The starting design is a 125-residue nanobody set against a DUF1971 domain-containing protein from Sphingomonadales.

Target sequence: MTANRFALPEAVTSYRRIGPFTSANLPGGLLREHRLKEGNWGRVEVKSGSIGFVWDDDGADKGGVAVVRARQTIIVPPTVPHHLQSLGEEFELEIEFLSEG

Starting nanobody: QVQLQESGGGLVQAGGSLRLSCAASGGTSSIYAMGWFRQAPGKEREFVAASYWNGGSTYYADSVRGRFTISRDNAKNTVYLEMNSLKPEDTAVYYCAALILPLDNELDPEFYPFWGQGTQVTVSS

Backbone model:
């Protein structure tokens, strides 16, 4: 498991899973700074290959690339800016969304 | 894979009304929001309106607020754009698009992975 900056709260409930995504169908905007709307948590699950994850907020992790590999996940809290980054290899990932109700 | 089909475009005189429809099929349970964008000749594609699939929140570009209404029929997986008080500057190809992520960027077309083919709206003076 990747060392996650954030953990899911106990009170969140999964409400959607989307994917699988590869370089062919990943929305291009996800490769640029974006954020989830308030109340929405994400769990990015890499199924094969690897992808880079970059935090864009002013925290201590700004600008560092976390490599998320097959069978690893990264947790995305609401409103914190971030983006995905291609590492030049094929990947397959899914994204699960969770809400507090 | 989500597929989108627009209809309802046409020629109308200034001051008139049109209603656009966009039917979604394939993978529709993945849709988070649907929106309308438009592109006039020689211009960039611009946001018009969006409706969230759950909760019913709507957003409008300033240029259409008060004249256009977005609505939807969940049973038909269809979103509508009621366009009233049309002006010549509303002339454009109107595109339906689907957003599948709960992002804080619904105005930016690059976050929409699925698009319809477009329907022409022409407003004559």
């Amino acid at each position: 498991m990747t060392a996650n900056r954030f953990a899911l709260p106990e009170a969140v409930t999964s409400y959607r899973r989307i994917g699988p995504f590869t370089s062919a169908n990943l929305p291009g905007g996800l490769l640029r700074e974006h954020r989830l709307k308030e109340g929405n948590w994400g769990r990015v699950e890499v199924k094969s290959g690897s992808i880079g994850f970059v935090w864009d907020d002013d925290g201590a992790d700004k600008g560092g690339v976390a490599v998320v590999r097959a069978r690893q996940t990264i947790i995305v809290p609401p409103t914190v800016p971030h983006h995905l980054q291609s590492l030049g290899e094929e990947f397959e990932l899914e994204i699960e969304f969770l809400s507090e109700g | 894979q989500v597929q989108l089909q627009e209809s309802g475009g046409g020629l109308v005189q200034a001051g008139g009304s049109l209603r656009l429809s966009c039917a979604a099929s394939g993978g529709t349970s993945s849709i988070y929001a649907m929106g309308w964008f438009r592109q006039a000749p020689g211009k960039e594609r611009e946001f018009v309106a969006a409706s969230y699939w759950n909760g019913g929140s709507t957003y409008y570009a300033d240029s259409v607020r008060g004249r256009f209404t977005i609505s939807r029929d969940n049973a038909k997986n269809t979103v509508y754009l009621e366009m009233n008080s049309l002006k010549p500057e509303d002339t454009a190809v109107y595109y339906c698009a689907a957003l599948i992520l709960p992002l804080d960027n619904e105005l930016d077309p690059e976050f929409y992975p699925f698009w319809g083919q477009g329907t022409q709206v022409t407003v004559s003076s």

Residues are numbered sequentially along each chain, not by an antibody scheme. Most contacts come from the binder's CDR3 loop. Its I100, L101 and P102 lie across a largely hydrophobic patch that includes target I18, L30 and F97, while its acidic residues pair with target R32 and K37. CDR1 reaches target R16, and CDR2 meets target K37.

All structures and binding outcomes here are computational estimates, and none has been measured. Each candidate is made from, and compared with, the best design so far, called the template.

## Candidate 1: P102D, L103I and F111E

Binder P102 rests on target N40 and F97 and shares a backbone hydrogen bond with target K37. Binder L103 and F111 both touch target H34, and F111 also meets target G29.

The triple mutation ranks lower and is dropped. No reliable pose emerges. Placing charges at packing sites may be costly, but the mutations cannot be judged separately.

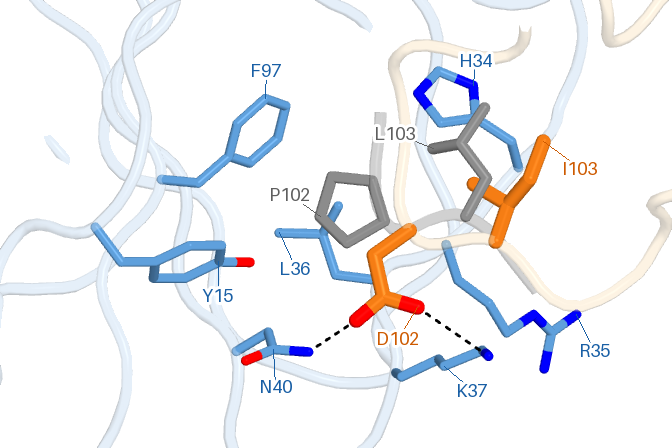
P102D and L103I near target H34, N40 and F97, with old side chains gray, new ones orange and target residues blue. Here and below, any dashes link polar atoms that lie close in one sampled model; some don't hold up in repeat predictions, and the text doesn't count them.

## Candidate 2: L101N

Asparagine replaces a leucine nestled against target I18, L30 and F97. The predicted effect is negative, and the template stays. The binder's placement becomes uncertain, probably because a polar amide suits this oily patch poorly.

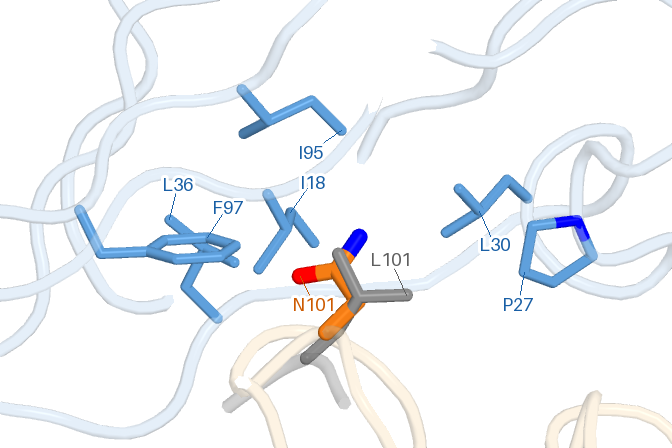
L101N, laid onto the template's pose, beside target I18, L30 and F97.

## Candidate 3: S30Q

Binder S30, in CDR1, hydrogen-bonds through its backbone to target R16. With glutamine, computed binding is essentially unchanged, so serine stays. The bond persists, and added packing on target I18 brings no evident benefit.

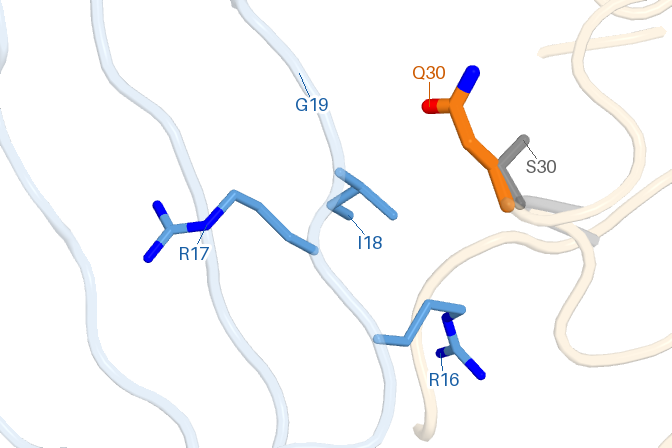
S30Q beside target R16 and I18.

## Candidate 4: S30N

The same serine, bonded to target R16, now becomes asparagine. This candidate ranks about level and is not adopted. The bond again survives, plausibly because it needs no particular side chain, though binder L103 loses contact with target H34.

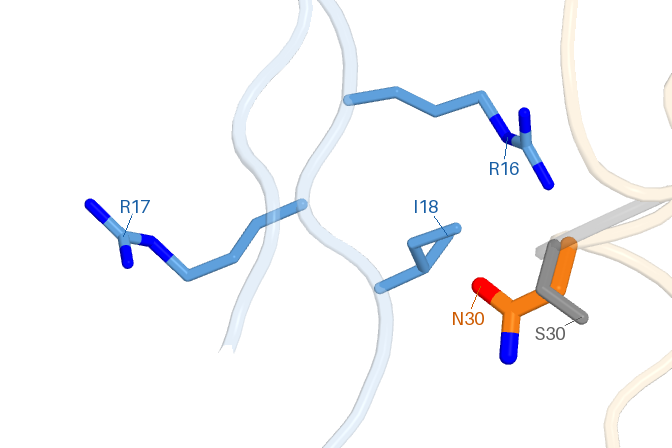
S30N beside target R16, R17 and I18.

## Candidate 5: P102A

Alanine removes the proline ring that lies against target N40 and F97. The mutation is computed to be unfavorable and is discarded. The complex cannot be modelled with confidence, but proline may both fill this site and hold the backbone in position for target K37.

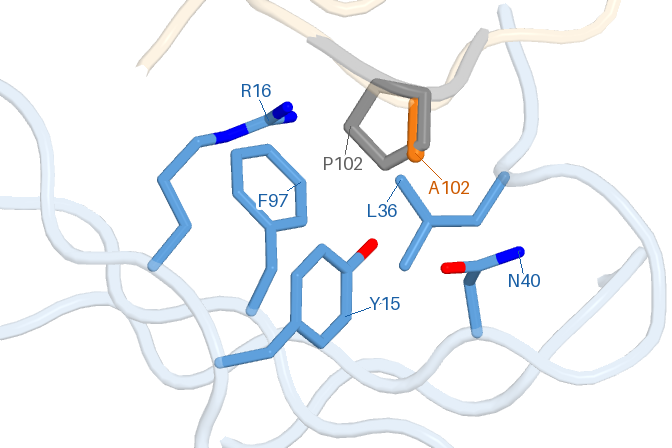
P102A near target L36, N40 and F97.

## Candidate 6: Y32E

Binder Y32, in CDR1, only grazes target Y15, R16, K37 and N40. With glutamate, computed binding goes up, and Y32E enters the template.

The new residue forms a salt bridge with target R16, so the gain likely comes from trading a loosely engaged ring for a complementary charge. Elsewhere, binder E110 gains a backbone hydrogen bond with target G28, while binder D104 loses its contacts with target R35.

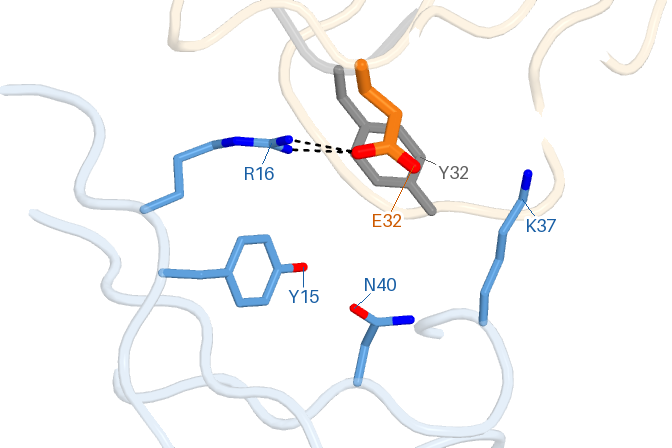
Y32E among target Y15, R16, K37 and N40.

## Candidate 7: F111Y

This mutation adds a hydroxyl to a CDR3 ring that lies against target G29, L30 and H34. The candidate is expected to be a weaker binder and is set aside.

Tyrosine hydrogen-bonds to the backbone of target G29 and E33 but no longer packs against target L30. The new bonds, and contacts gained elsewhere, may not repay that loss and the cost of taking a hydroxyl out of water.

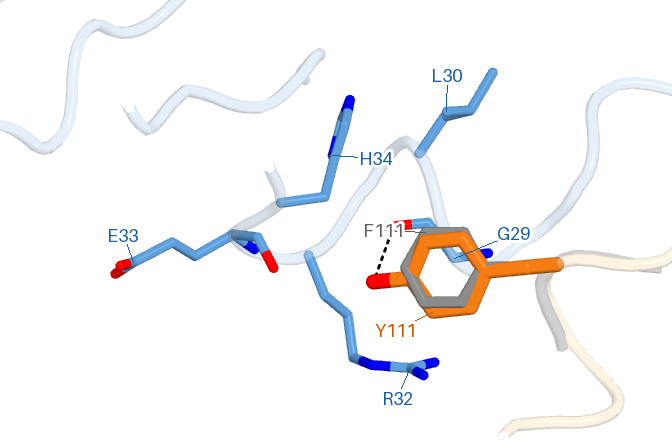
F111Y near target G29, L30, E33 and H34.

## Candidate 8: F111L

Leucine replaces the same phenylalanine over target G29, L30 and H34. Computed binding goes down, so phenylalanine remains. Leucine keeps target G29 and L30 but misses H34, although binder D104 and E110 gain contacts. Together with the tyrosine result, this suggests that the site prefers a plain aromatic ring spanning target L30 and H34.

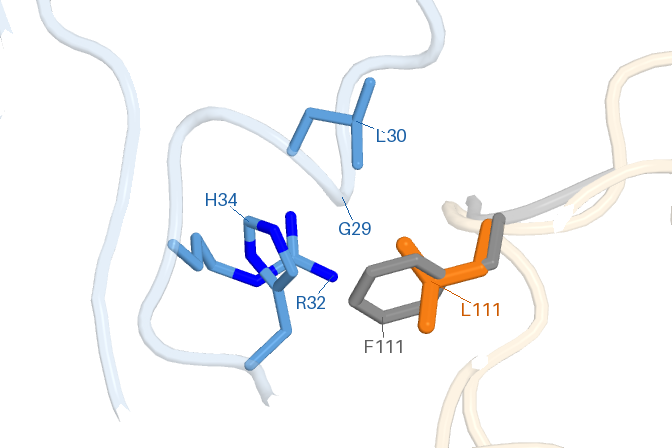
F111L near target G29, L30 and H34.

## Candidate 9: P102Y

Tyrosine takes the place of the proline seated on target N40 and F97. The candidate ranks far lower and is rejected. It yields no trustworthy pose. Since small alanine also ranks lower, bulk alone is an unlikely explanation, and proline's shape and rigidity probably matter.

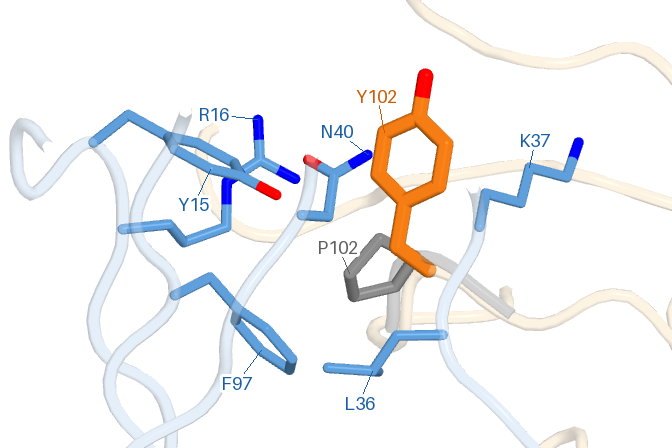
P102Y near target K37, N40 and F97.

## Candidate 10: Y52M

Binder Y52, in CDR2, leans on target K37 and hydrogen-bonds to it. The predicted effect of methionine is positive, and Y52M is carried forward.

Methionine makes only glancing contact with target K37, but binder E106 regains the salt bridge to that lysine seen in the starting design. Removing the tyrosine may leave the lysine freer to pair with a charged partner.

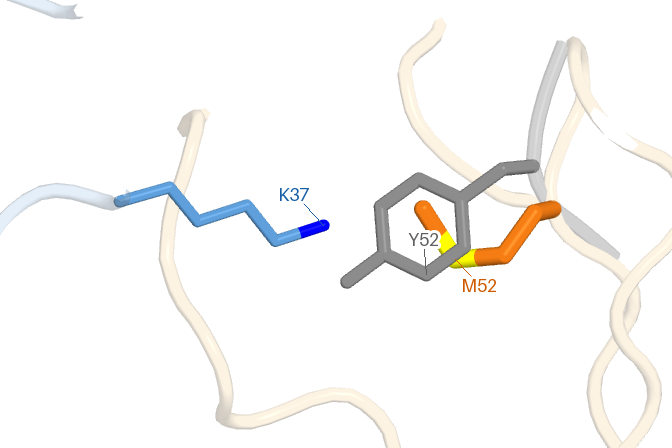
Y52M beside target K37.

## Candidate 11: E110F

Binder E110 forms a salt bridge with target R32 and backbone hydrogen bonds with target G28 and G29. Phenylalanine here is computed to be strongly unfavorable, and the template keeps glutamate.

The ring lies against target R32 but cannot pair with its charge, which is probably the main cost. The bond to target G28 also disappears, and binder F111 loses contact with target L30.

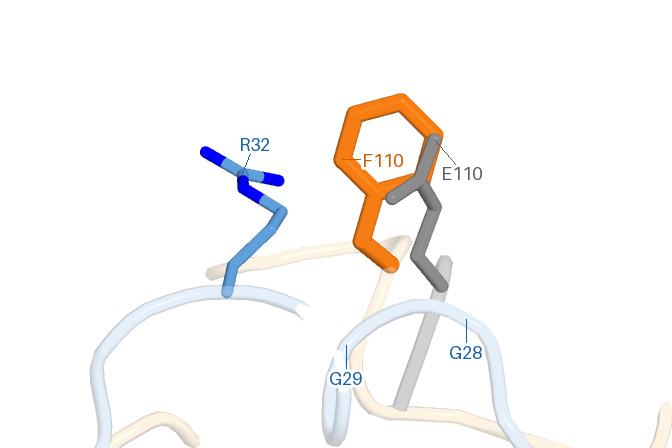
E110F beside target G28, G29 and R32.

## Candidate 12: S30W

In the current template, binder S30 rests against target R16 as well as bonding to it. Tryptophan ranks lower and is not kept.

It retains the backbone bond and reaches target I18 and G19, but CDR3 contacts shift: some appear, while binder L103, E110 and F111 each lose ground. As glutamine and asparagine are tolerated, the much larger ring may disturb how the binder sits.

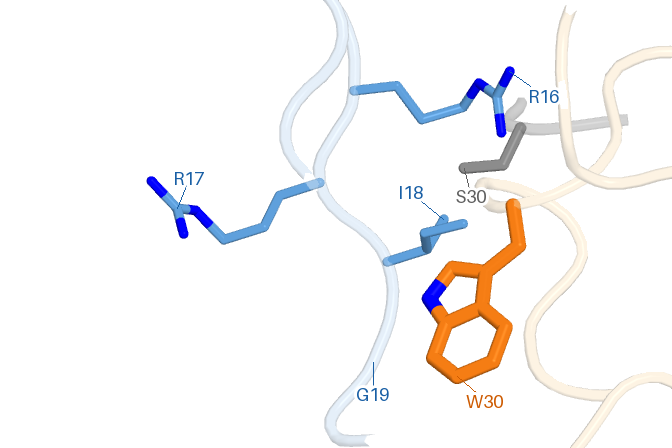
S30W beside target R16, I18 and G19.

## Candidate 13: L101F

Phenylalanine replaces the leucine on target I18, L30 and F97. This candidate is expected to be a stronger binder and becomes the template. The ring keeps those partners and extends to target F21 and P27. Fuller coverage of a hydrophobic patch is the likely reason, consistent with the poor showing of asparagine.

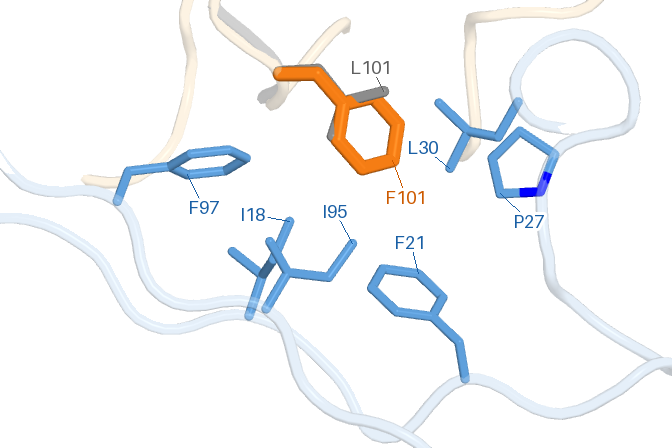
L101F among target I18, F21, P27, L30 and F97.

## Candidate 14: I31E, I100V and P102I

Binder I31 only brushes target R16. Binder I100 bonds to that arginine through its backbone and touches target I18, while binder P102 sits on target L36, N40 and F97.

Computed binding goes down sharply, and the template stands. No dependable pose is found. Earlier candidates make the lost proline a suspect, but its share is not isolated here.

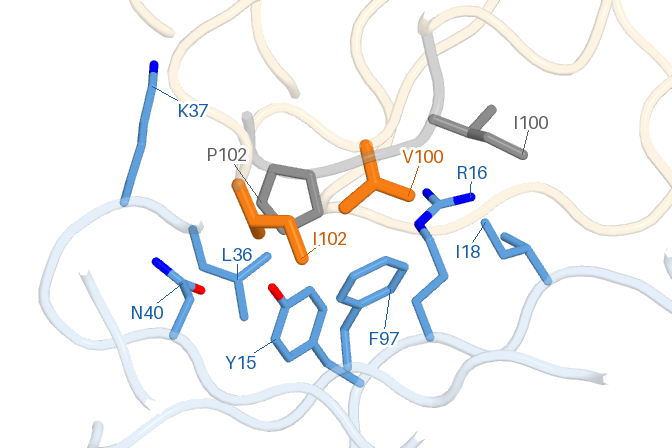
P102I and I100V near target R16, I18, N40 and F97.

## Candidate 15: I100L, F101L and D104Y

Binder I100 contacts target R16 and I18, binder F101 covers the hydrophobic patch, and binder D104 lies against target K37. The combination, which returns position 101 to leucine, ranks higher and becomes the template.

Binder L100 keeps the contacts of isoleucine, and L101 gives up target F21 and P27. Binder Y104 packs along target R35 and K37 and hydrogen-bonds to the backbone of target E38. An aromatic ring suits such long basic side chains and could contribute, but no single mutation can be credited.

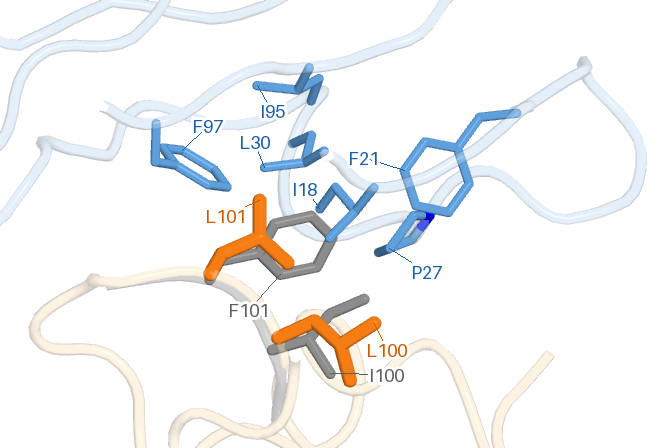
F101L and I100L near target I18, F21, L30 and F97.

## Candidate 16: S30T

Threonine adds a methyl group to the serine that touches and bonds to target R16. The predicted effect is neutral, leaving the template as it is. Threonine keeps those contacts and adds target I18, which again seems to offer little from this position.

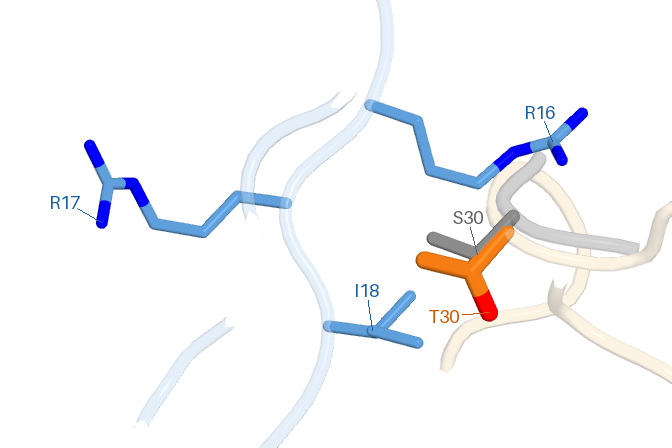
S30T beside target R16, R17 and I18.

## The resulting design and what the target favors

Candidate 15 is the best design overall. It carries Y32E, Y52M, I100L and D104Y, has a confidently predicted interface, and ranks far higher than the start.

Final sequence: QVQLQESGGGLVQAGGSLRLSCAASGGTSSIEAMGWFRQAPGKEREFVAASMWNGGSTYYADSVRGRFTISRDNAKNTVYLEMNSLKPEDTAVYYCAALLLPLYNELDPEFYPFWGQGTQVTVSS

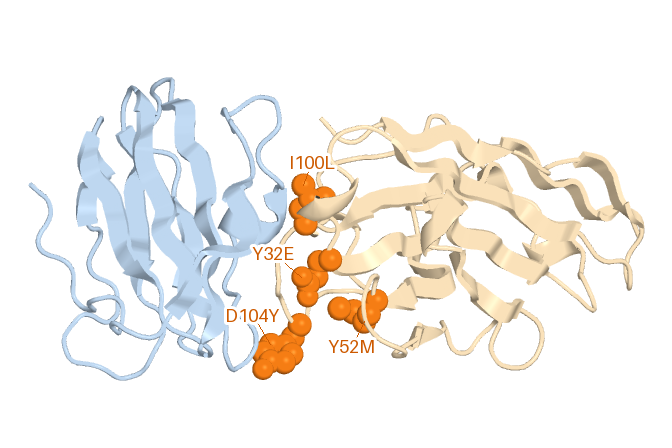
The whole final complex, with the target pale blue, the binder pale orange and side chains that differ from the start as orange spheres.

The predictions favor a hydrophobic CDR3 core over target I18, L30 and F97: leucine or isoleucine at binder position 100, leucine or phenylalanine at 101, and proline at 102. Phenylalanine at 101 ranks higher as a single mutation but is untested alongside L100 and Y104. At binder position 111, phenylalanine is preferred for spanning target L30 and H34.

Around this core, the predictions favor acidic partners for the target's basic residues: binder E32 for target R16, binder E106 for target K37, and binder D108 and E110 for target R32. Methionine is preferred to tyrosine at binder position 52, while tyrosine at 104 is supported only as part of a combination.

Binder position 30 tolerates small and medium polar side chains. The changes to avoid, as computed, are tryptophan there, a polar residue such as asparagine at 101, tyrosine or leucine at 111, loss of the glutamate at 110, and replacement of the proline at 102.